Designing a minibinder against CyaY

An exposed β-sheet poses an awkward chemical problem: its nonpolar side chains lie among polar and charged ones, so a binder must cover the former without stranding the latter away from water. The target here is the iron-sulfur cluster assembly protein CyaY from Gammaproteobacteria, and the site spans its sheet and an acidic edge. The structures are computed rather than measured, as is every verdict on whether a change strengthens, weakens or maintains binding.

Target sequence: MTDSEFHQQVDELLISFEEIIDNSDVELDYENSNSILTLYCRDGSQIIMNKQAPLHQLWVATKANGHHFAFINDAWIDNRTQQELSQVLTEAVKNQGGENVSF

Starting 70-residue binder: QSVDEIFEEALKEYNEWLRQQGKKTIDPYDTDDWDDDTWKAYFEFMIIFKEALRANMGASRRRRRRRKRQ

Predicted structure:
């Protein structure tokens, strides 16, 4: 994966998350500023996603944990826990906001 | 100044503040032995990094807010 491919893939991924939220009826606000996607959850907490470009990783901080996702076998996988990004994000939004949205 | 440089500068400043408080510094590249207090500190740092990025980049992005029902 080249640096350019990494940036494009993550930017498209973050846009897809925004579109999922936009197409849902959930109480979940977001802001994307300089490729940092922040979700503002109902309990007043945040979920913050940022690139770590030198590592080709997407880092995600939730209230419960932090995650370092790498693109492995066509999926974004946390290298510490082996959890998939879509599942982590779906669970975090449910836990912090009580909203059911699948990413 | 790049996003990566802003991240590292903010991390350096936050770790200096932790040292001044007599607290263990954080290394977000090595989280194997992090306890709950360290994860809480990292989450607070990420909020600070986000604010530093806004201040340094100046560019606005679209922000989406949905009004809560009353």
């Amino acid at each position: 994966m080249t640096d350019s491919e990494f940036h494009q893939q993550v930017d498209e991924l973050l846009i897809s998350f925004e579109e999922i939220i936009d197409n849902s009826d959930v109480e979940l606000d977001y802001e994307n500023s300089n490729s940092i996607l922040t979700l503002y959850c109902r309990d007043g907490s945040q979920i913050i996603m940022n690139k770590q470009a030198p590592l080709h990783q997407l880092w995600v901080a939730t209230k419960a944990n932090g995650h370092h996702f790498a693109f492995i076998n066509d999926a974004w996988i946390d290298n510490r826990t082996q959890q998939e990004l879509s599942q982590v994000l779906t669970e975090a939004v449910k836990n912090q906001g009580g909203e059911n949205v699948s990413f | 100044q790049s996003v990566d440089e802003i991240f590292e500068e903010a991390l350096k400043e936050y770790n200096e503040w932790l040292r001044q408080q007599g607290k263990k510094t954080i290394d977000p590249y090595d989280t194997d032995d992090w306890d709950d207090d360290t994860w809480k500190a990292y989450f607070e740092f990420m909020i600070i990094f986000k604010e530093a990025l806004r201040a340094n980049m100046g560019a606005s992005r679209r922000r989406r807010r949905r009004r809560k029902r009353q």

Every replacement is made in the binder, on the best design so far, and is compared with that design.

Trial 1. Q: Binder P28, in a loop, rests on target W59 and hydrogen-bonds through its backbone to target H68. What does P28F do? A: It ranks worse and is dropped. The variant has no reliable pose, so the reason is a guess: proline's compact, rigid ring may shape this loop in a way phenylalanine cannot.

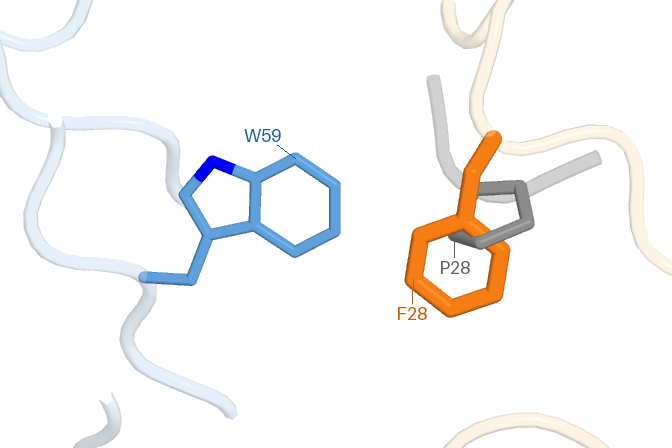
P28F beside target W59, overlaid on the earlier pose, with the old side chain gray, the new one orange and the target blue. Only one of the repeated predictions is pictured each time, with dashes for its possible hydrogen bonds; the text counts only contacts that most of the models share.

Trial 2. Q: R63, in the binder's short strand, only grazes target Y30 and E31. How does R63K fare? A: It is predicted to be neutral and is not kept. Lysine makes the same glancing contacts and preserves the positive charge, which probably explains the tie.

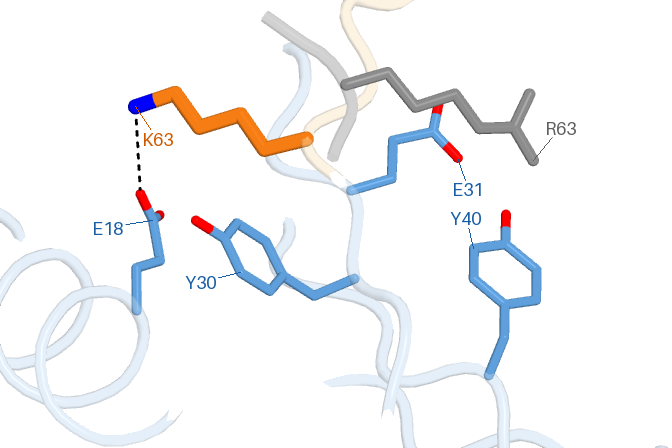
R63K with target E18, Y30, E31 and Y40.

Trial 3. Q: Binder loop residue T31 brushes target H68, while K68, in the binder's tail, forms a salt bridge with target E27. What follows from T31Q with K68H? A: The rank is about the same, and neither is kept. The glutamine packs against target H68 and hydrogen-bonds to it, but the histidine finds no lasting partner. Binder R61 and R62 gain salt bridges to target E31 and E18, so gains and losses may cancel.

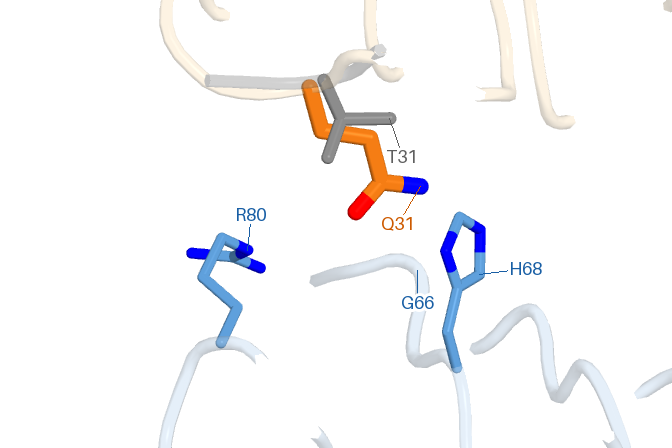
T31Q with target G66, H68 and R80.

Trial 4. Q: F7, in the binder's first helix, lies against target Q52. What is the effect of F7I? A: The predicted effect is negative, so F7 stays. Isoleucine scarcely reaches target I36 and N50. Binder T31 and W34 move onto target W59, but Y29 leaves it, and binder F49 and L53 lose target I36. The broad ring may support the packing around it.

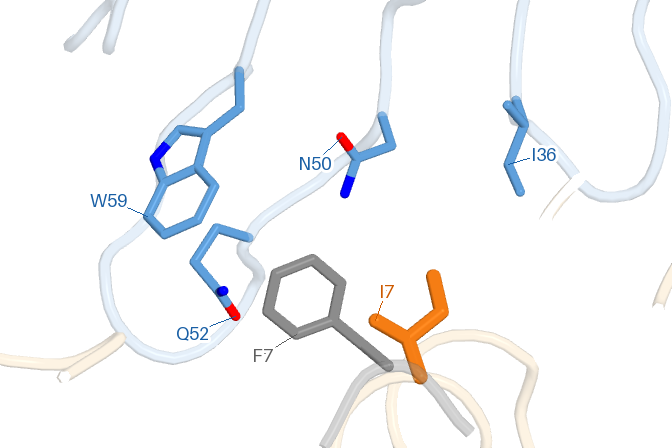
F7I with target I36, N50, Q52 and W59.

Trial 5. Q: Y42, in the binder's second helix, lightly touches target W59 and A61, and tail residue R65 lightly touches target D29. What about Y42S with R65M? A: The pair is expected to hurt and is discarded. Serine has no stable contact, methionine stays marginal, and binder Y29 shifts from target W59 to P54. Losing aromatic bulk or losing charge near an acid could each be responsible.

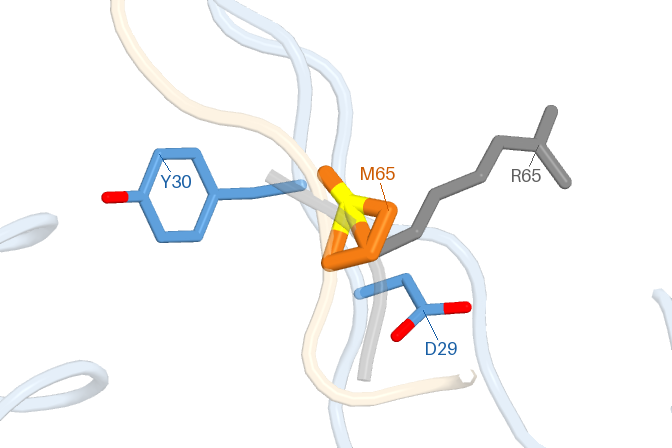
R65M with target D29 and Y30.

Trial 6. Q: Binder R61, just before the strand, packs against target N32, and binder K68 pairs with target E27. How do R61S and K68L fare together? A: The design ranks better, and both are carried forward. Serine just skims target N32 and N34, and leucine has no settled contact. However, binder R63 gains a salt bridge to target E18, along with packing and backbone hydrogen bonding to target N32. The tail may now lie better along the sheet's edge, though neither replacement can be credited alone.

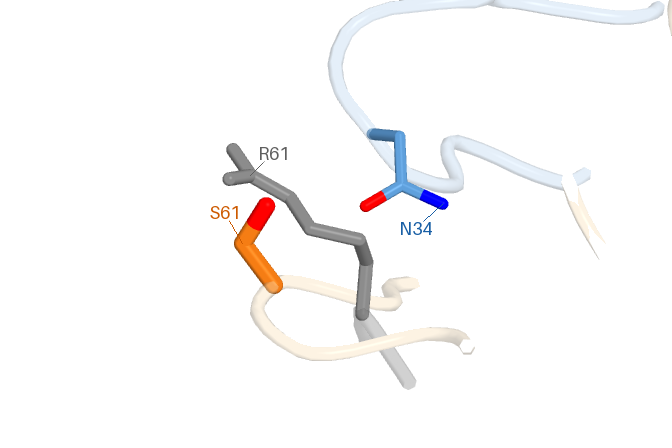
R61S near target N34, with the old binder overlaid on the new pose.

Trial 7. Q: K50, in the binder's second helix, lies against target I36, while binder L68 has no regular partner. What do K50Q and L68R do? A: This variant is expected to be a much weaker binder and is dropped. Glutamine hydrogen-bonds to target T38, and the new arginine finds no steady contact. The pose shifts: binder R64 gains a salt bridge to target D22, but R62 and R63 lose theirs to target E31 and E18. Lysine's reach and charge may help position the helix, although L68R could share the blame.

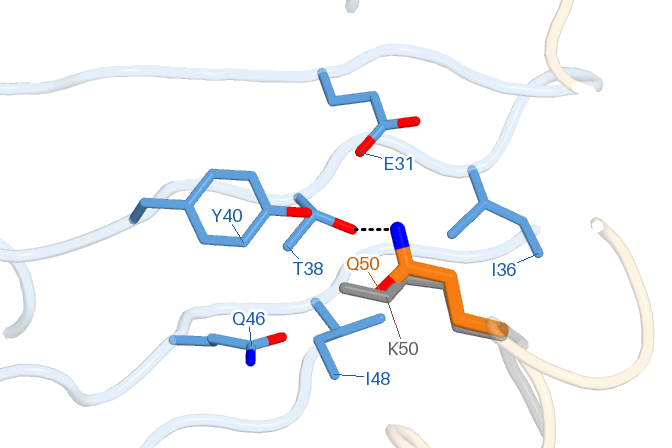
K50Q with target E31, I36, T38, Y40, Q46 and I48.

Trial 8. Q: Binder R63 now contacts target I15, E18 and N32, and binder R66, in the tail, rests on target D29. What comes of R63F with R66H? A: The predicted effect is neutral, and neither is adopted. Phenylalanine lies on target E31, while histidine contacts target V26, E27 and D29. Binder R62 takes over the salt bridge to target E18 and the backbone bond to N32, suggesting that neighboring arginines can stand in for each other.

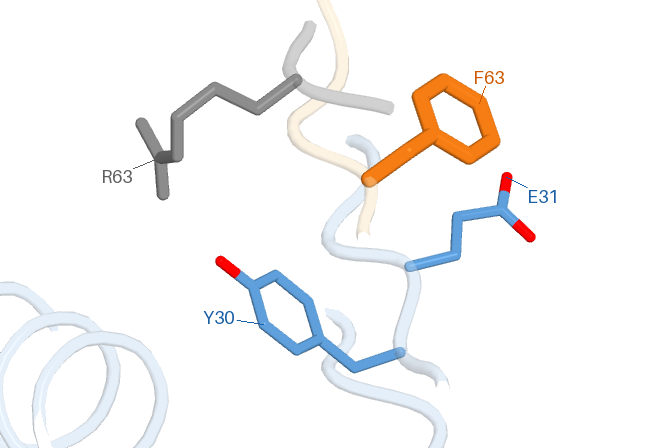
R63F with target Y30 and E31, the old binder overlaid on the new pose.

Trial 9. Q: D4, in the binder's first helix, touches target P54, and binder K50 touches target I36. What happens with D4E and K50Q? A: The pair ranks far worse and is not kept. Glutamate only grazes target H7 and A53, and glutamine only grazes target I36 and T38. K50Q has now accompanied a large drop with different partners, which casts suspicion on it without isolating it.

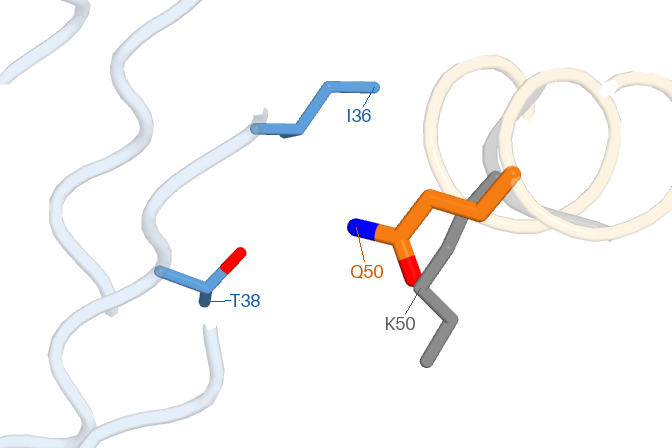
K50Q with target I36 and T38, the old binder overlaid on the new pose.

Trial 10. Q: F43, in the binder's second helix, covers target Q46 and A61, whereas binder L68 has no lasting contact. How does F43K with L68R fare? A: It is predicted to be strongly deleterious and is set aside. No dependable pose emerges. Putting a flexible, charged chain where a ring covers the sheet is a plausible cause, but L68R is also present, as it is in trial 7.

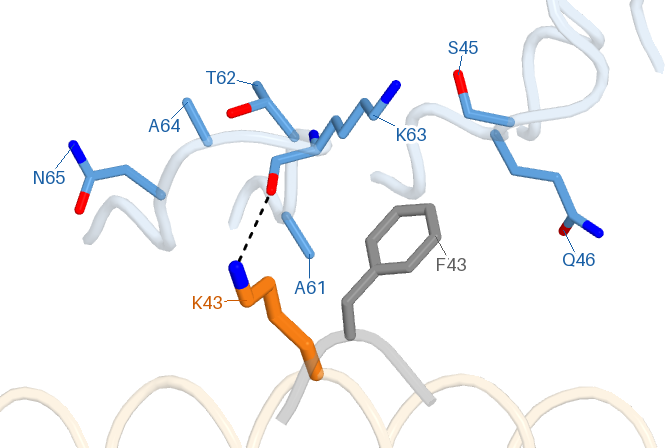
F43K with target Q46, A61, T62 and K63.

Trial 11. Q: Binder R63 packs against target I15, forms a salt bridge with E18 and bonds to the backbone of N32. What does R63N do? A: It probably ranks worse, so arginine stays. Asparagine hardly reaches target Y30 and E31, binder R62 loses its salt bridge to E31, and binder R65 loses its backbone bond to Y30. Since lysine is tolerated here, as is phenylalanine alongside R66H, side-chain size may matter more than charge.

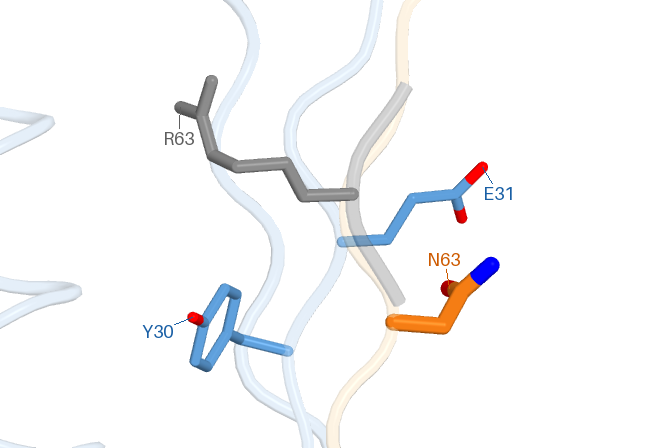
R63N with target Y30 and E31, the old binder overlaid on the new pose.

Trial 12. Q: Binder R66 rests against target D29. What is the effect of R66L? A: The rank is essentially unchanged, and it is not adopted. Leucine hydrogen-bonds to target D29 through its backbone, which needs no particular side chain. Binder R63 loses target E18 and N32 at no evident cost, so those contacts seem dispensable individually.

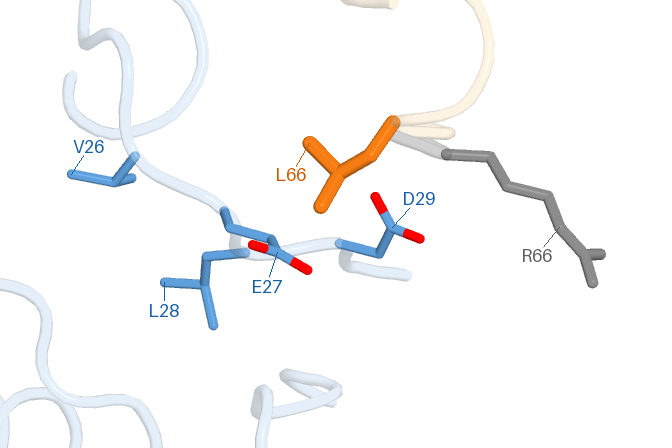
R66L with target V26, E27, L28 and D29.

Trial 13. Q: On the binder's second helix, K50 meets target I36 and R54 forms a salt bridge with target E31. What do K50M and R54L bring? A: The predicted effect is strongly negative, and both are dropped. The model cannot place this variant with confidence. Methionine and leucine remove positive charge and hydrogen-bond donors opposite a partly polar, acidic surface, which is a likely cause, though their shares cannot be separated.

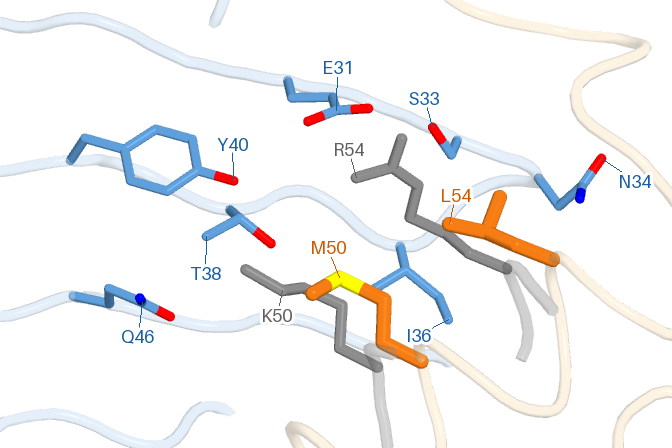
K50M and R54L with target E31, I36, T38, Y40 and Q46.

Trial 14. Q: Binder T31 skims target H68 and R80, and binder F43 lies on target Q46 and A61. What follows from T31M with F43Y? A: The design is expected to be a much stronger binder, and both are carried forward. Methionine packs against target G66, H68 and R80. Tyrosine hydrogen-bonds to the backbone of target Q46 and lies against T62 and K63, while binder W39 gains target A64 and R80. A longer nonpolar chain and a ring with a polar tip plausibly suit this mixed surface, but the credit is joint.

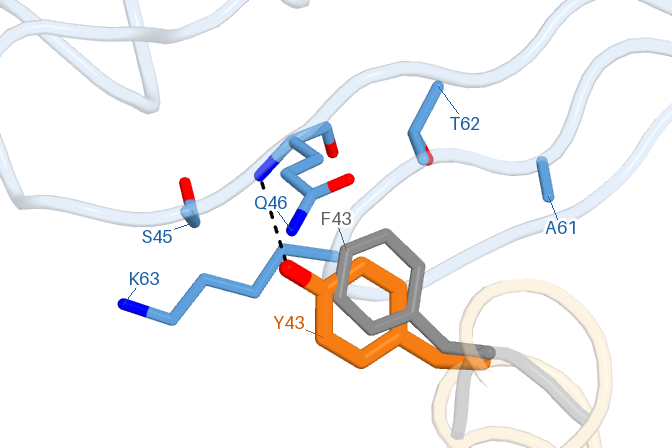
F43Y with target S45, Q46, A61, T62 and K63.

Trial 15. Q: W34, in a binder loop, has no consistent contact with the target. How does W34F fare? A: It is predicted to be neutral, and W34 remains. Phenylalanine likewise stays clear of the target, so ring size seems to matter little here. Elsewhere, binder I47 gains target I48 and binder M57 loses target N34.

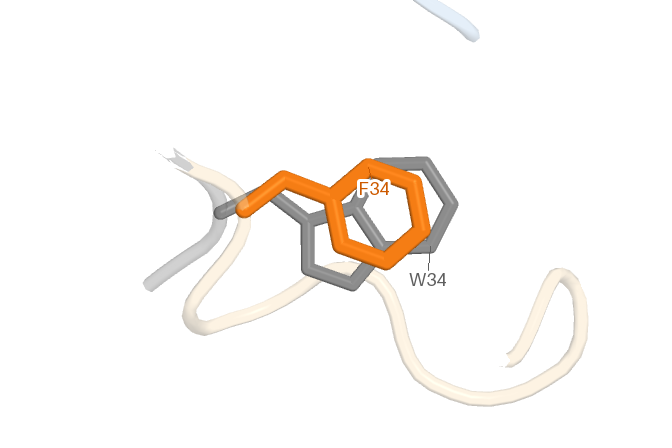
W34F, with no target residue close enough to be drawn.

Trial 16. Q: L53, in the binder's second helix, packs against target N34 and I36. What does L53V do? A: It is expected to help and is carried forward. Valine keeps the same partners, while binder K50 gains target I48 and binder R54 hydrogen-bonds to target Y40. Binder D4 loses target P54. The shorter side chain may let this part of the helix settle closer to the sheet.

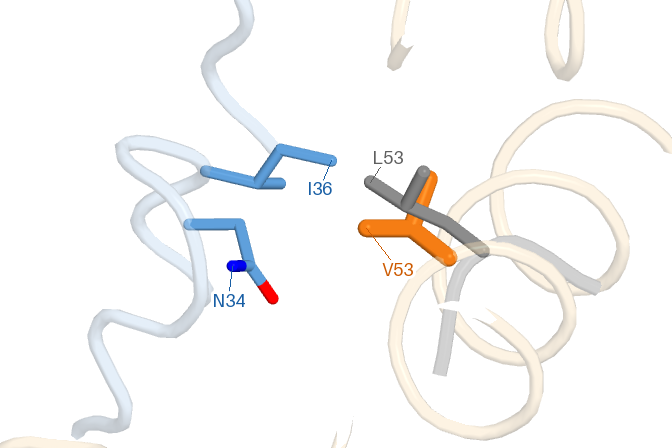
L53V with target N34 and I36.

Trial 17. Q: Binder R63 now forms a salt bridge with target E31, and binder R69, near the tail's tip, touches target E27. What about R63K with R69L? A: The pair ranks about the same and is not kept. Lysine still rests on target E31, without the salt bridge, and leucine has no steady partner. These particular tail contacts appear to contribute little.

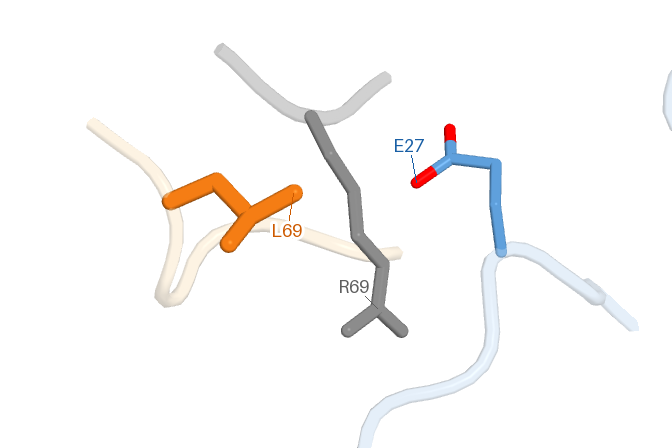
R69L near target E27, with the old binder overlaid on the new pose.

The best design overall comes from trial 16 and carries T31M, F43Y, L53V, R61S and K68L. It ranks far better than the start, and its interface is predicted with confidence.

Final sequence: QSVDEIFEEALKEYNEWLRQQGKKTIDPYDMDDWDDDTWKAYYEFMIIFKEAVRANMGASSRRRRRRLRQ

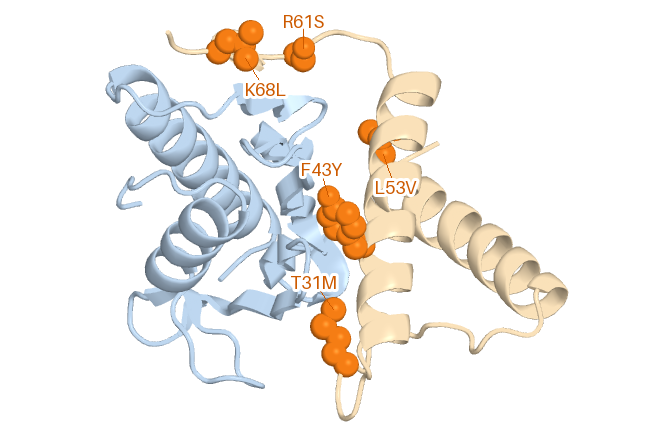
The whole final complex, with the target pale blue, the binder pale orange and the side chains that differ from the start as orange spheres.

What does this target want from a binder? The predictions favor close, largely nonpolar cover of its sheet. Binder F7, P28 and Y29 gather around target W59, with an aromatic ring preferred at 7 and proline at 28. Binder Y42, M46, F49 and a small V53 cover the stretch from target A61 across I48 to I36. Around target residues 62 to 68, the favored combination is methionine at binder position 31 and tyrosine at 43, with binder W39 alongside.

Where the sheet turns polar, the predictions favor long, basic side chains: binder K50 hydrogen-bonds to target Y40 and Q46, and binder R54 pairs with target E31. The binder's arginine-rich strand runs along target Y30 to N32, near E18, and tolerates several replacements, with S61 and L68 favored as a pair.

The predictions argue against phenylalanine at binder position 28, isoleucine at 7 and probably asparagine at 63. On the evidence of paired replacements only, they also discourage removing the charges at 50 and 54, giving up the rings at 42 and 43, and putting arginine at 68.